Single swaps in a helical minibinder against Sm D2

The target is small nuclear ribonucleoprotein Sm D2.

Target sequence: MSDPKIQDLLNKPRSELTEYEVGLVEEYEFTTGPLSLLQTATRTHTQVLISCRNNRKILARVKAFDRHCNMVLENVKEMWTEKPKGGKGRGVNKDRFISKMFLRGDSVILVLLS

Starting binder, 83 residues: GVEEAVEVLEDMISFVEFAREQGIDNVAKMKSVAFYYIRRLAGEARREVMRKIRRAESMEELEEILEEALEKFEELLEEEENN

Structure prediction before any mutation:
């Protein structure tokens, strides 16, 4: 059986989708690529959430990007977690503000429109 | 491995917490992120965690599910280190 047309699934509330169909929509949204999300964010001035390989999380506006997901970001809030030595649990969240930064695309795990 | 699973869950929980702090209260978006992270795990624990995530209806419930999963993998990791 061929998969349902993805555009039809995107137009439905998630509550109307089967577990299989939800999986298809989620795969499509992540595999259509961060370039589509970055283009949308840049065009609409929408903030993005970014997860990075160095365990950093970023909320920022995208000023510019390229096809390798290298980005110039503005009004950046960066968060990370510090664990006590020999620590238990998840540790303590820390953050900082950066007015403008360059982010290498090879550091990016995922991008989400906020 | 079990160590990788712990790291994946810790990273995902941090992401959800960060999003929540920024006022992002969209559980459907966070479930999508959680599925992306959880797909990297293997075994029956992955399937059970994914099943619970799909049923979560709030950001708080999602966080509880992820923290419970983390505790289970941390226990498994301790057992491996004791052997």
């Amino acid at each position: 059986m061929s998969d349902p047309k993805i555009q039809d699934l995107l137009n439905k509330p998630r509550s109307e989708l089967t577990e299989y169909e939800v999986g298809l929509v989620e795969e499509y949204e992540f595999t259509t690529g961060p370039l589509s999300l970055l283009q949308t964010a840049t065009r609409t001035h929408t903030q993005v959430l970014i997860s990075c390989r160095n365990n950093r999380k970023i909320l920022a506006r995208v000023k510019a990007f390229d096809r390798h997901c290298n980005m110039v970001l503005e009004n950046v809030k960066e968060m990370w977690t510090e664990k006590p030595k020999g620590g238990k649990g998840r540790g303590v969240n820390k953050d900082r503000f950066i007015s403008k930064m360059f982010l290498r695309g090879d550091s990016v795990i995922l991008v989400l429109l906020s | 491995g079990v160590e990788e699973a712990v790291e994946v869950l810790e990273d995902m929980i941090s992401f959800v917490e960060f999003a929540r702090e920024q006022g992002i209260d969209n559980v459907a978006k966070m479930k999508s992120v959680a599925f992306y992270y959880i797909r990297r795990l293997a075994g029956e624990a992955r399937r059970e965690v994914m099943r619970k995530i799909r049923r979560a209806e709030s950001m708080e419930e999602l966080e509880e599910i992820l923290e419970e999963a983390l505790e289970k993998f941390e226990e498994l990791l301790e057992e491996e280190e004791n052997n």

Structures and outcomes alike are computed, not measured: each verdict on binding reflects how a structure prediction model judges the interface.

The first step puts proline in place of Glu17, in the binder's first helix. Glu17 forms a salt bridge with the target's Arg90 and a hydrogen bond with the target's Asn93. The swap ranks worse than the starting design, which stays the running best. The model finds no placement of the variant it trusts, so no new contacts can be read. Proline carries no charge to pair with Arg90 and fits poorly inside a helix, which probably accounts for the drop.

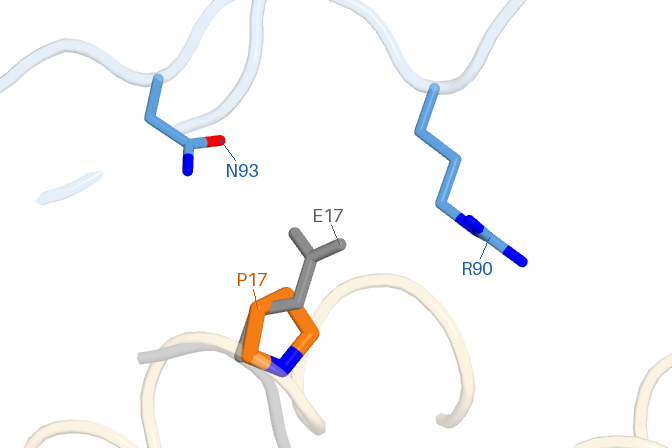
Proline in place of Glu17 on the binder, with the old side chain in gray, the new one in orange, and target residues Arg90 and Asn93 in blue. These views use one predicted model apiece and draw its polar contacts as dashes; the description keeps to bonds found in a majority of the models.

The second step sets asparagine in place of Ala19, also in helix 1. Ala19 is a small residue that only grazes the target's Leu49, on a strand. The swap is expected to reduce affinity, and the running best is unchanged. Here too the variant's modelled position is unreliable. A likely reason is that a larger, polar side chain suits the space beside a leucine less well than a small methyl group does.

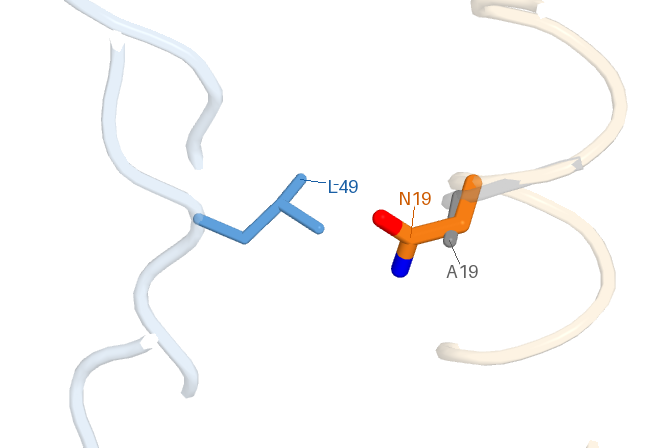
Asparagine in place of Ala19, laid onto the earlier design's pose, near target Leu49.

Next comes arginine in place of Glu21, further along helix 1, where the glutamate has no lasting contact with the target. The step is predicted to be tolerated, ranking about level with the running best, and it is not carried forward. Arg21 forms a salt bridge with the target's Asp95, and the binder's Val33 gains contact with the target's Leu110. The new charge pair is sensible chemistry, yet it brings no clear predicted gain; perhaps its worth is small at this spot.

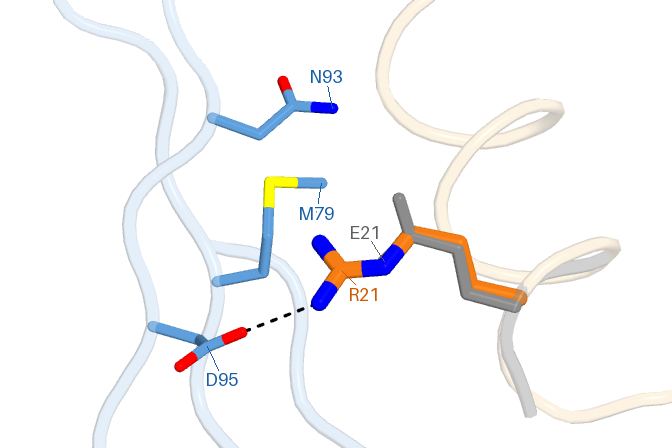
Arginine in place of Glu21, with target residues Met79, Asn93 and Asp95.

The fourth step places arginine in place of Asp11 in helix 1. Asp11 makes a salt bridge with the target's Lys57, a strand residue. This swap ranks worse, and the running best keeps its aspartate. No dependable pose emerges for the variant. The simplest inference is charge: arginine gives up the attraction to Lys57 and would put two positive groups near each other.

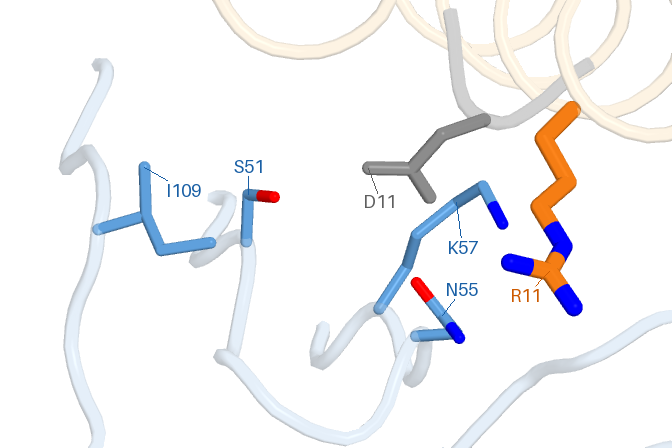
Arginine in place of Asp11, with target residues Ser51, Asn55, Lys57 and Ile109.

Helix 2 is the site of the fifth step, arginine in place of Lys29. The lysine side chain hydrogen-bonds to the backbone of the target's Leu113 and Ser114. The swap is expected to enhance affinity by a large margin, and the design carrying Arg29 becomes the running best. The arginine side chain keeps a hydrogen bond to the backbone of Leu113, lies against the target's Val22 and adds a salt bridge with the target's Glu26. It also comes near the target's Arg14, a like charge. The added pairing with Glu26 probably outweighs that repulsion.

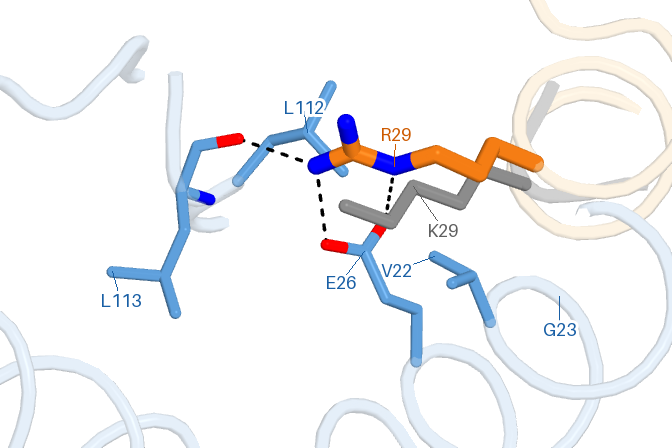
Arginine in place of Lys29, with the old binder laid onto the new pose, near target residues Val22, Gly23, Glu26, Leu112 and Leu113.

The sixth step tries threonine in place of Val2, at the start of helix 1, where valine has no steady contact with the target. It ranks far worse, so valine stays in the running best. Threonine does not reach the target either, and the contacts offer no explanation for so large a predicted loss.

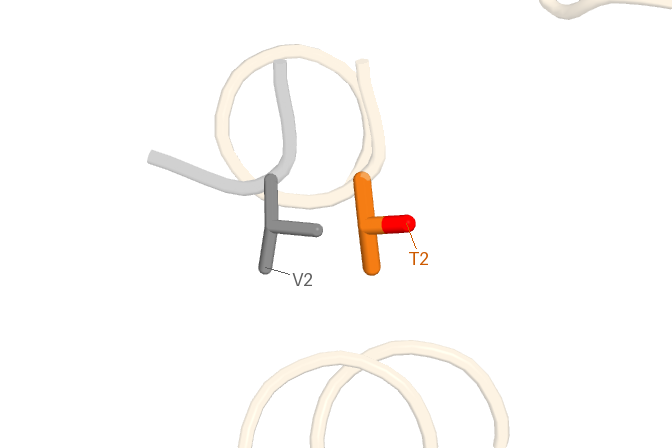
Threonine in place of Val2, with no target residue close enough to be drawn.

Methionine in place of Tyr36, in helix 2, is the seventh step. Tyr36 lies against the target's Phe30 and Leu110 and hydrogen-bonds to the backbone of the target's Ile109. The swap is predicted to be damaging, and the running best does not change. Met36 still touches Leu110 but loses both Phe30 and the hydrogen bond; elsewhere, the salt bridge between the binder's Glu78 and the target's Lys88 disappears. Methionine is greasy enough for Leu110, but it lacks tyrosine's aromatic ring and hydroxyl, a plausible cause of the decline.

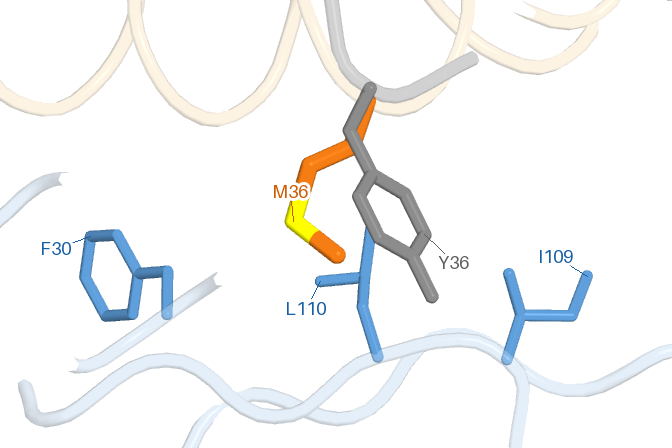
Methionine in place of Tyr36, with target residues Phe30, Ile109 and Leu110.

The eighth step returns to helix 1 with asparagine in place of Gln22, which rests on the target's Leu59. This one ranks far worse and is set aside. Asn22 still reaches Leu59 and gains a hydrogen bond to the target's Lys77, while the binder's Phe15 loses its contact with Leu110. The likely trouble is that asparagine is shorter and still polar, so it offers little to a leucine surface.

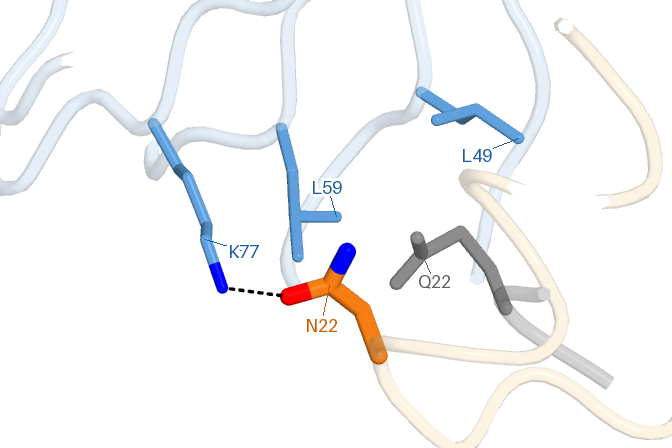
Asparagine in place of Gln22, with target residues Leu49, Leu59 and Lys77.

For the ninth step, arginine goes in place of Phe35 in helix 2. The phenylalanine makes no steady contact with the target. The swap is predicted to be advantageous, and the running best now carries Arg35 alongside Arg29. Arg35 forms a salt bridge with Glu27 on a target helix. An idle aromatic residue is exchanged for one whose charge matches an acidic neighbour, which probably explains the gain.

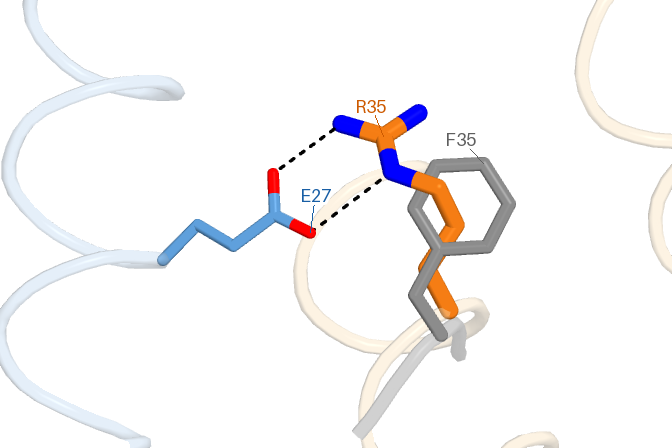
Arginine in place of Phe35, with target residue Glu27.

The tenth step is a subtle one, leucine in place of Ile13 in helix 1, where isoleucine lies against the target's Arg90. It ranks far worse, and isoleucine remains. The variant gets no trustworthy pose. The two side chains are equal in size and equally greasy, differing only in where they branch, so the chemistry gives no firm reason for the size of the drop.

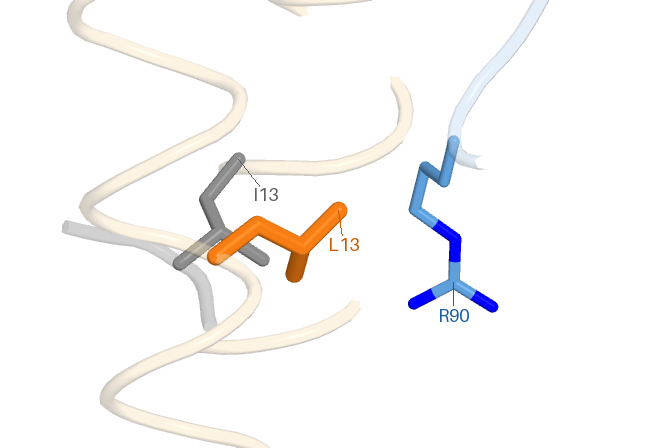
Leucine in place of Ile13, with target residue Arg90.

Step eleven puts isoleucine in place of Phe18, again in helix 1. The phenylalanine covers a broad patch of the target: Leu49, Lys57, Ile58, Leu59 and Met79. The smaller residue is expected to reduce affinity, and the running best holds. Ile18 touches only Lys57 and Met79, while Gln22 loses Leu49 and the binder's Leu70 loses Arg90. Isoleucine is hydrophobic too, so the shortfall is probably one of size.

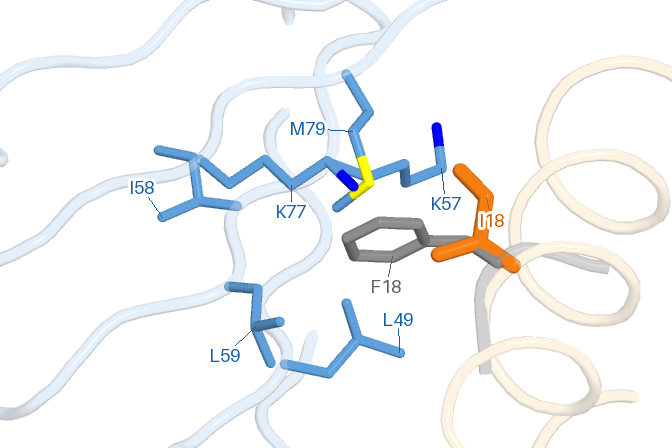
Isoleucine in place of Phe18, with target residues Leu49, Lys57, Ile58, Leu59, Lys77 and Met79.

The twelfth step goes to the loop between helices 1 and 2, with tryptophan in place of Ile24. Isoleucine sits against the target's Leu49 and Ser114. The swap ranks far worse and is not kept. Yet Trp24 touches much more of the target: Gln47, Val48, Leu49, Leu59, Leu112, Leu113 and Ser114. At the same time Arg29 loses its salt bridge with Glu26, and Arg35 picks one up there. Tryptophan's bulk may disturb its surroundings, a reminder that more contact is not automatically better.

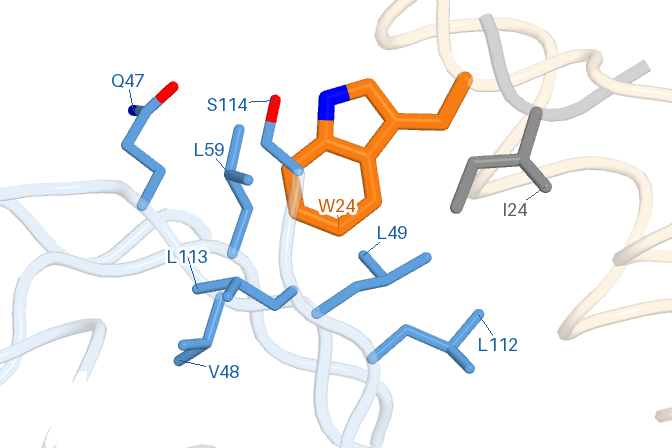
Tryptophan in place of Ile24, with target residues Gln47, Val48, Leu49, Leu59, Leu112, Leu113 and Ser114.

In step thirteen, glutamate stands in place of Gln22, whose side chain now rests on the target's Leu49 and Leu59. The result is predicted to be strongly damaging, and glutamine stays. Glu22 gains a salt bridge with Lys77 and touches Leu59 and Met79, but the whole pose shifts: Phe18 leaves Leu49, Ile58 and Leu59 for the target's Trp80 and Asn93. A full charge next to leucines is a probable cost that the salt bridge does not repay.

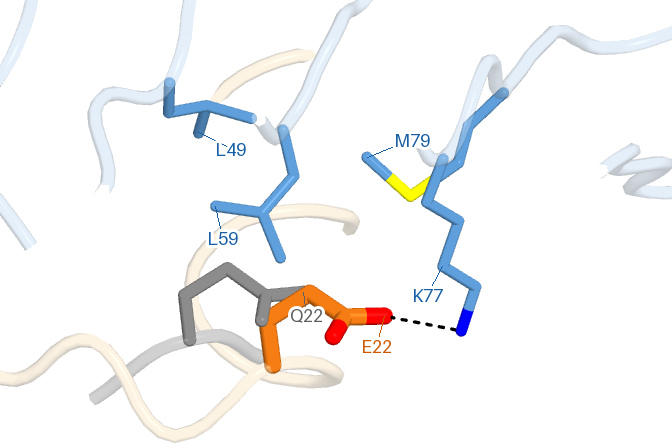
Glutamate in place of Gln22, with target residues Leu49, Leu59, Lys77 and Met79.

Step fourteen tests tryptophan in place of Tyr36, which lies against the target's Phe30, Ile109 and Leu110. It ranks far worse, leaving the running best as it is. No reliable pose is found for the variant. Tryptophan keeps an aromatic character, so its extra bulk is the likelier problem.

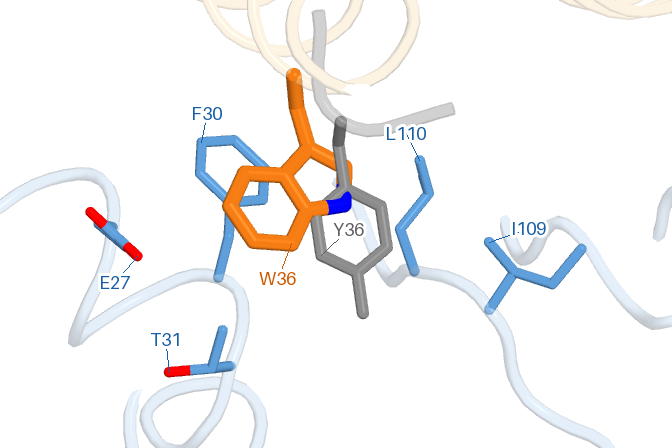
Tryptophan in place of Tyr36, with target residues Glu27, Phe30, Thr31, Ile109 and Leu110.

Step fifteen revisits the loop with serine in place of Ile24, again starting from contacts with Leu49 and Ser114. The swap ranks worse and goes no further. Ser24 hydrogen-bonds to Ser114 but no longer touches Leu49, and the salt bridges of Arg29 with Glu26 and Arg35 with Glu27 are both lost. A small polar side chain probably gives up too much greasy contact here.

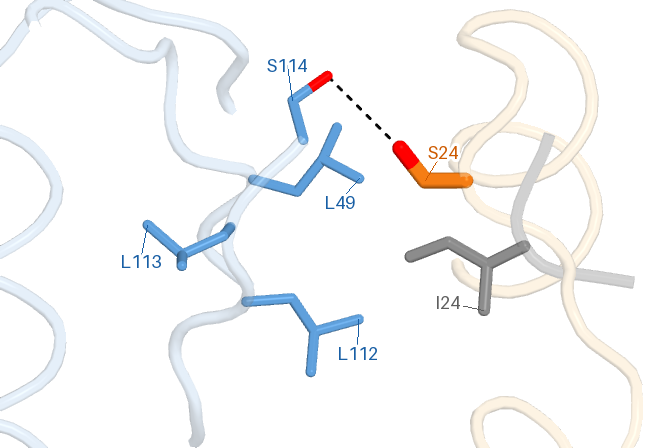
Serine in place of Ile24, with target residues Leu49, Leu112, Leu113 and Ser114.

Step sixteen brings isoleucine in place of Gln22, at the same spot against Leu49 and Leu59. It is expected to enhance affinity, and Ile22 joins Arg29 and Arg35 in the running best. Ile22 touches the same two leucines. The binder's Ser14 gains a hydrogen bond to the target's Thr81, and Phe18 moves to Trp80 and Asn93, much as it does with glutamate. Since that move accompanies both a predicted loss and a predicted gain, the better explanation is a greasy side chain meeting greasy neighbours.

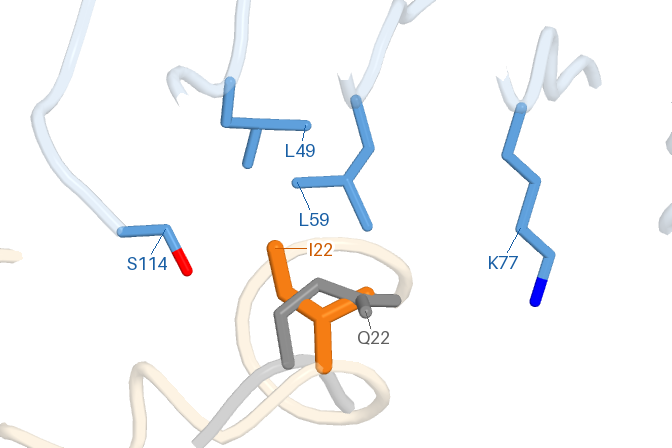
Isoleucine in place of Gln22, with target residues Leu49, Leu59, Lys77 and Ser114.

Step seventeen turns to helix 4, with serine in place of Glu78, which makes only slight contact with the target's Lys88. The swap ranks about the same and is not adopted. Ser78 has no steady contact with the target. The glutamate's hold on Lys88 is probably too weak for its loss to matter much.

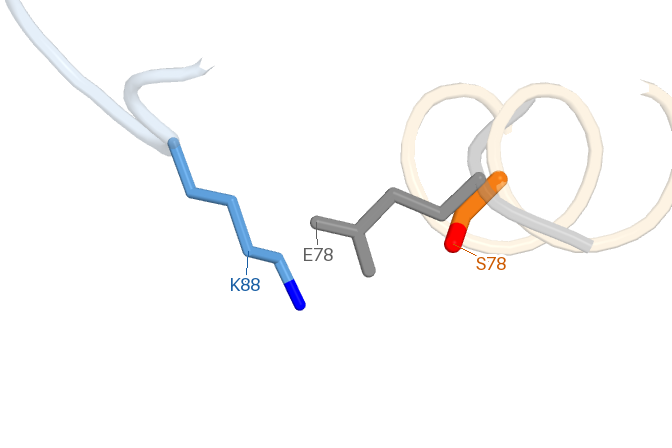
Serine in place of Glu78, with target residue Lys88.

Step eighteen places tyrosine in place of Glu67, also in helix 4, where the glutamate forms a salt bridge with the target's Arg90. It is predicted to be tolerated, with no clear change, and the running best keeps Glu67. Tyr67 hydrogen-bonds to Arg90 and lies against it, which may roughly make up for the lost charge pair.

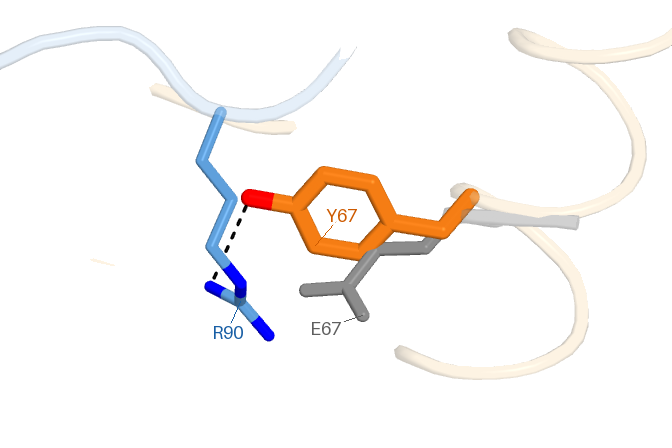
Tyrosine in place of Glu67, with target residue Arg90.

The overall best is therefore the design from step sixteen, with arginine at 29, arginine at 35 and isoleucine at 22. It ranks far better than the starting design, and its modelled interface is a confident one.

Final binder: GVEEAVEVLEDMISFVEFAREIGIDNVARMKSVARYYIRRLAGEARREVMRKIRRAESMEELEEILEEALEKFEELLEEEENN

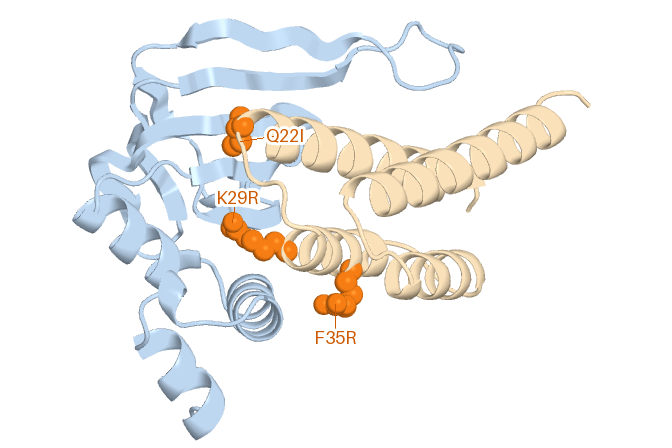
The whole final complex, with the target in pale blue, the binder in pale orange, and the side chains that differ from the start as orange spheres.

What the predictions favor is a binder that matches three kinds of surface on Sm D2. The first is greasy: the target's Leu49, Leu59, Met79, Leu110 and Leu112. Helix 1 meets it with Phe15, Phe18 and Ile22, and helix 2 with Val33, Tyr36 and Tyr37. Position 22 wants an uncharged, greasy side chain; asparagine and glutamate both rank far worse there, even with new bonds to Lys77. Position 18 favors phenylalanine over the smaller isoleucine. Position 36 favors tyrosine, with methionine and the bulkier tryptophan both falling short. In the loop, position 24 favors isoleucine over either a large tryptophan or a small, polar serine.

The second surface is acidic, Glu26 and Glu27 on a target helix, and it favors arginines at positions 29 and 35. The third is basic, with Lys57, Lys83 and Arg90, and it suits acidic residues such as Glu10, Asp11 and Glu17. Reversing the charge at 11, or putting proline at 17, is predicted to cost affinity. Position 67 is more forgiving, since tyrosine also engages Arg90.

Some cautions remain. A new salt bridge is no guarantee of a gain, as arginine at 21 shows, and neither is a larger contact area, as tryptophan at 24 shows. Position 19 is best left small. Positions 2 and 13 look sensitive even to mild swaps, for reasons the contacts do not reveal, so they are safest left alone.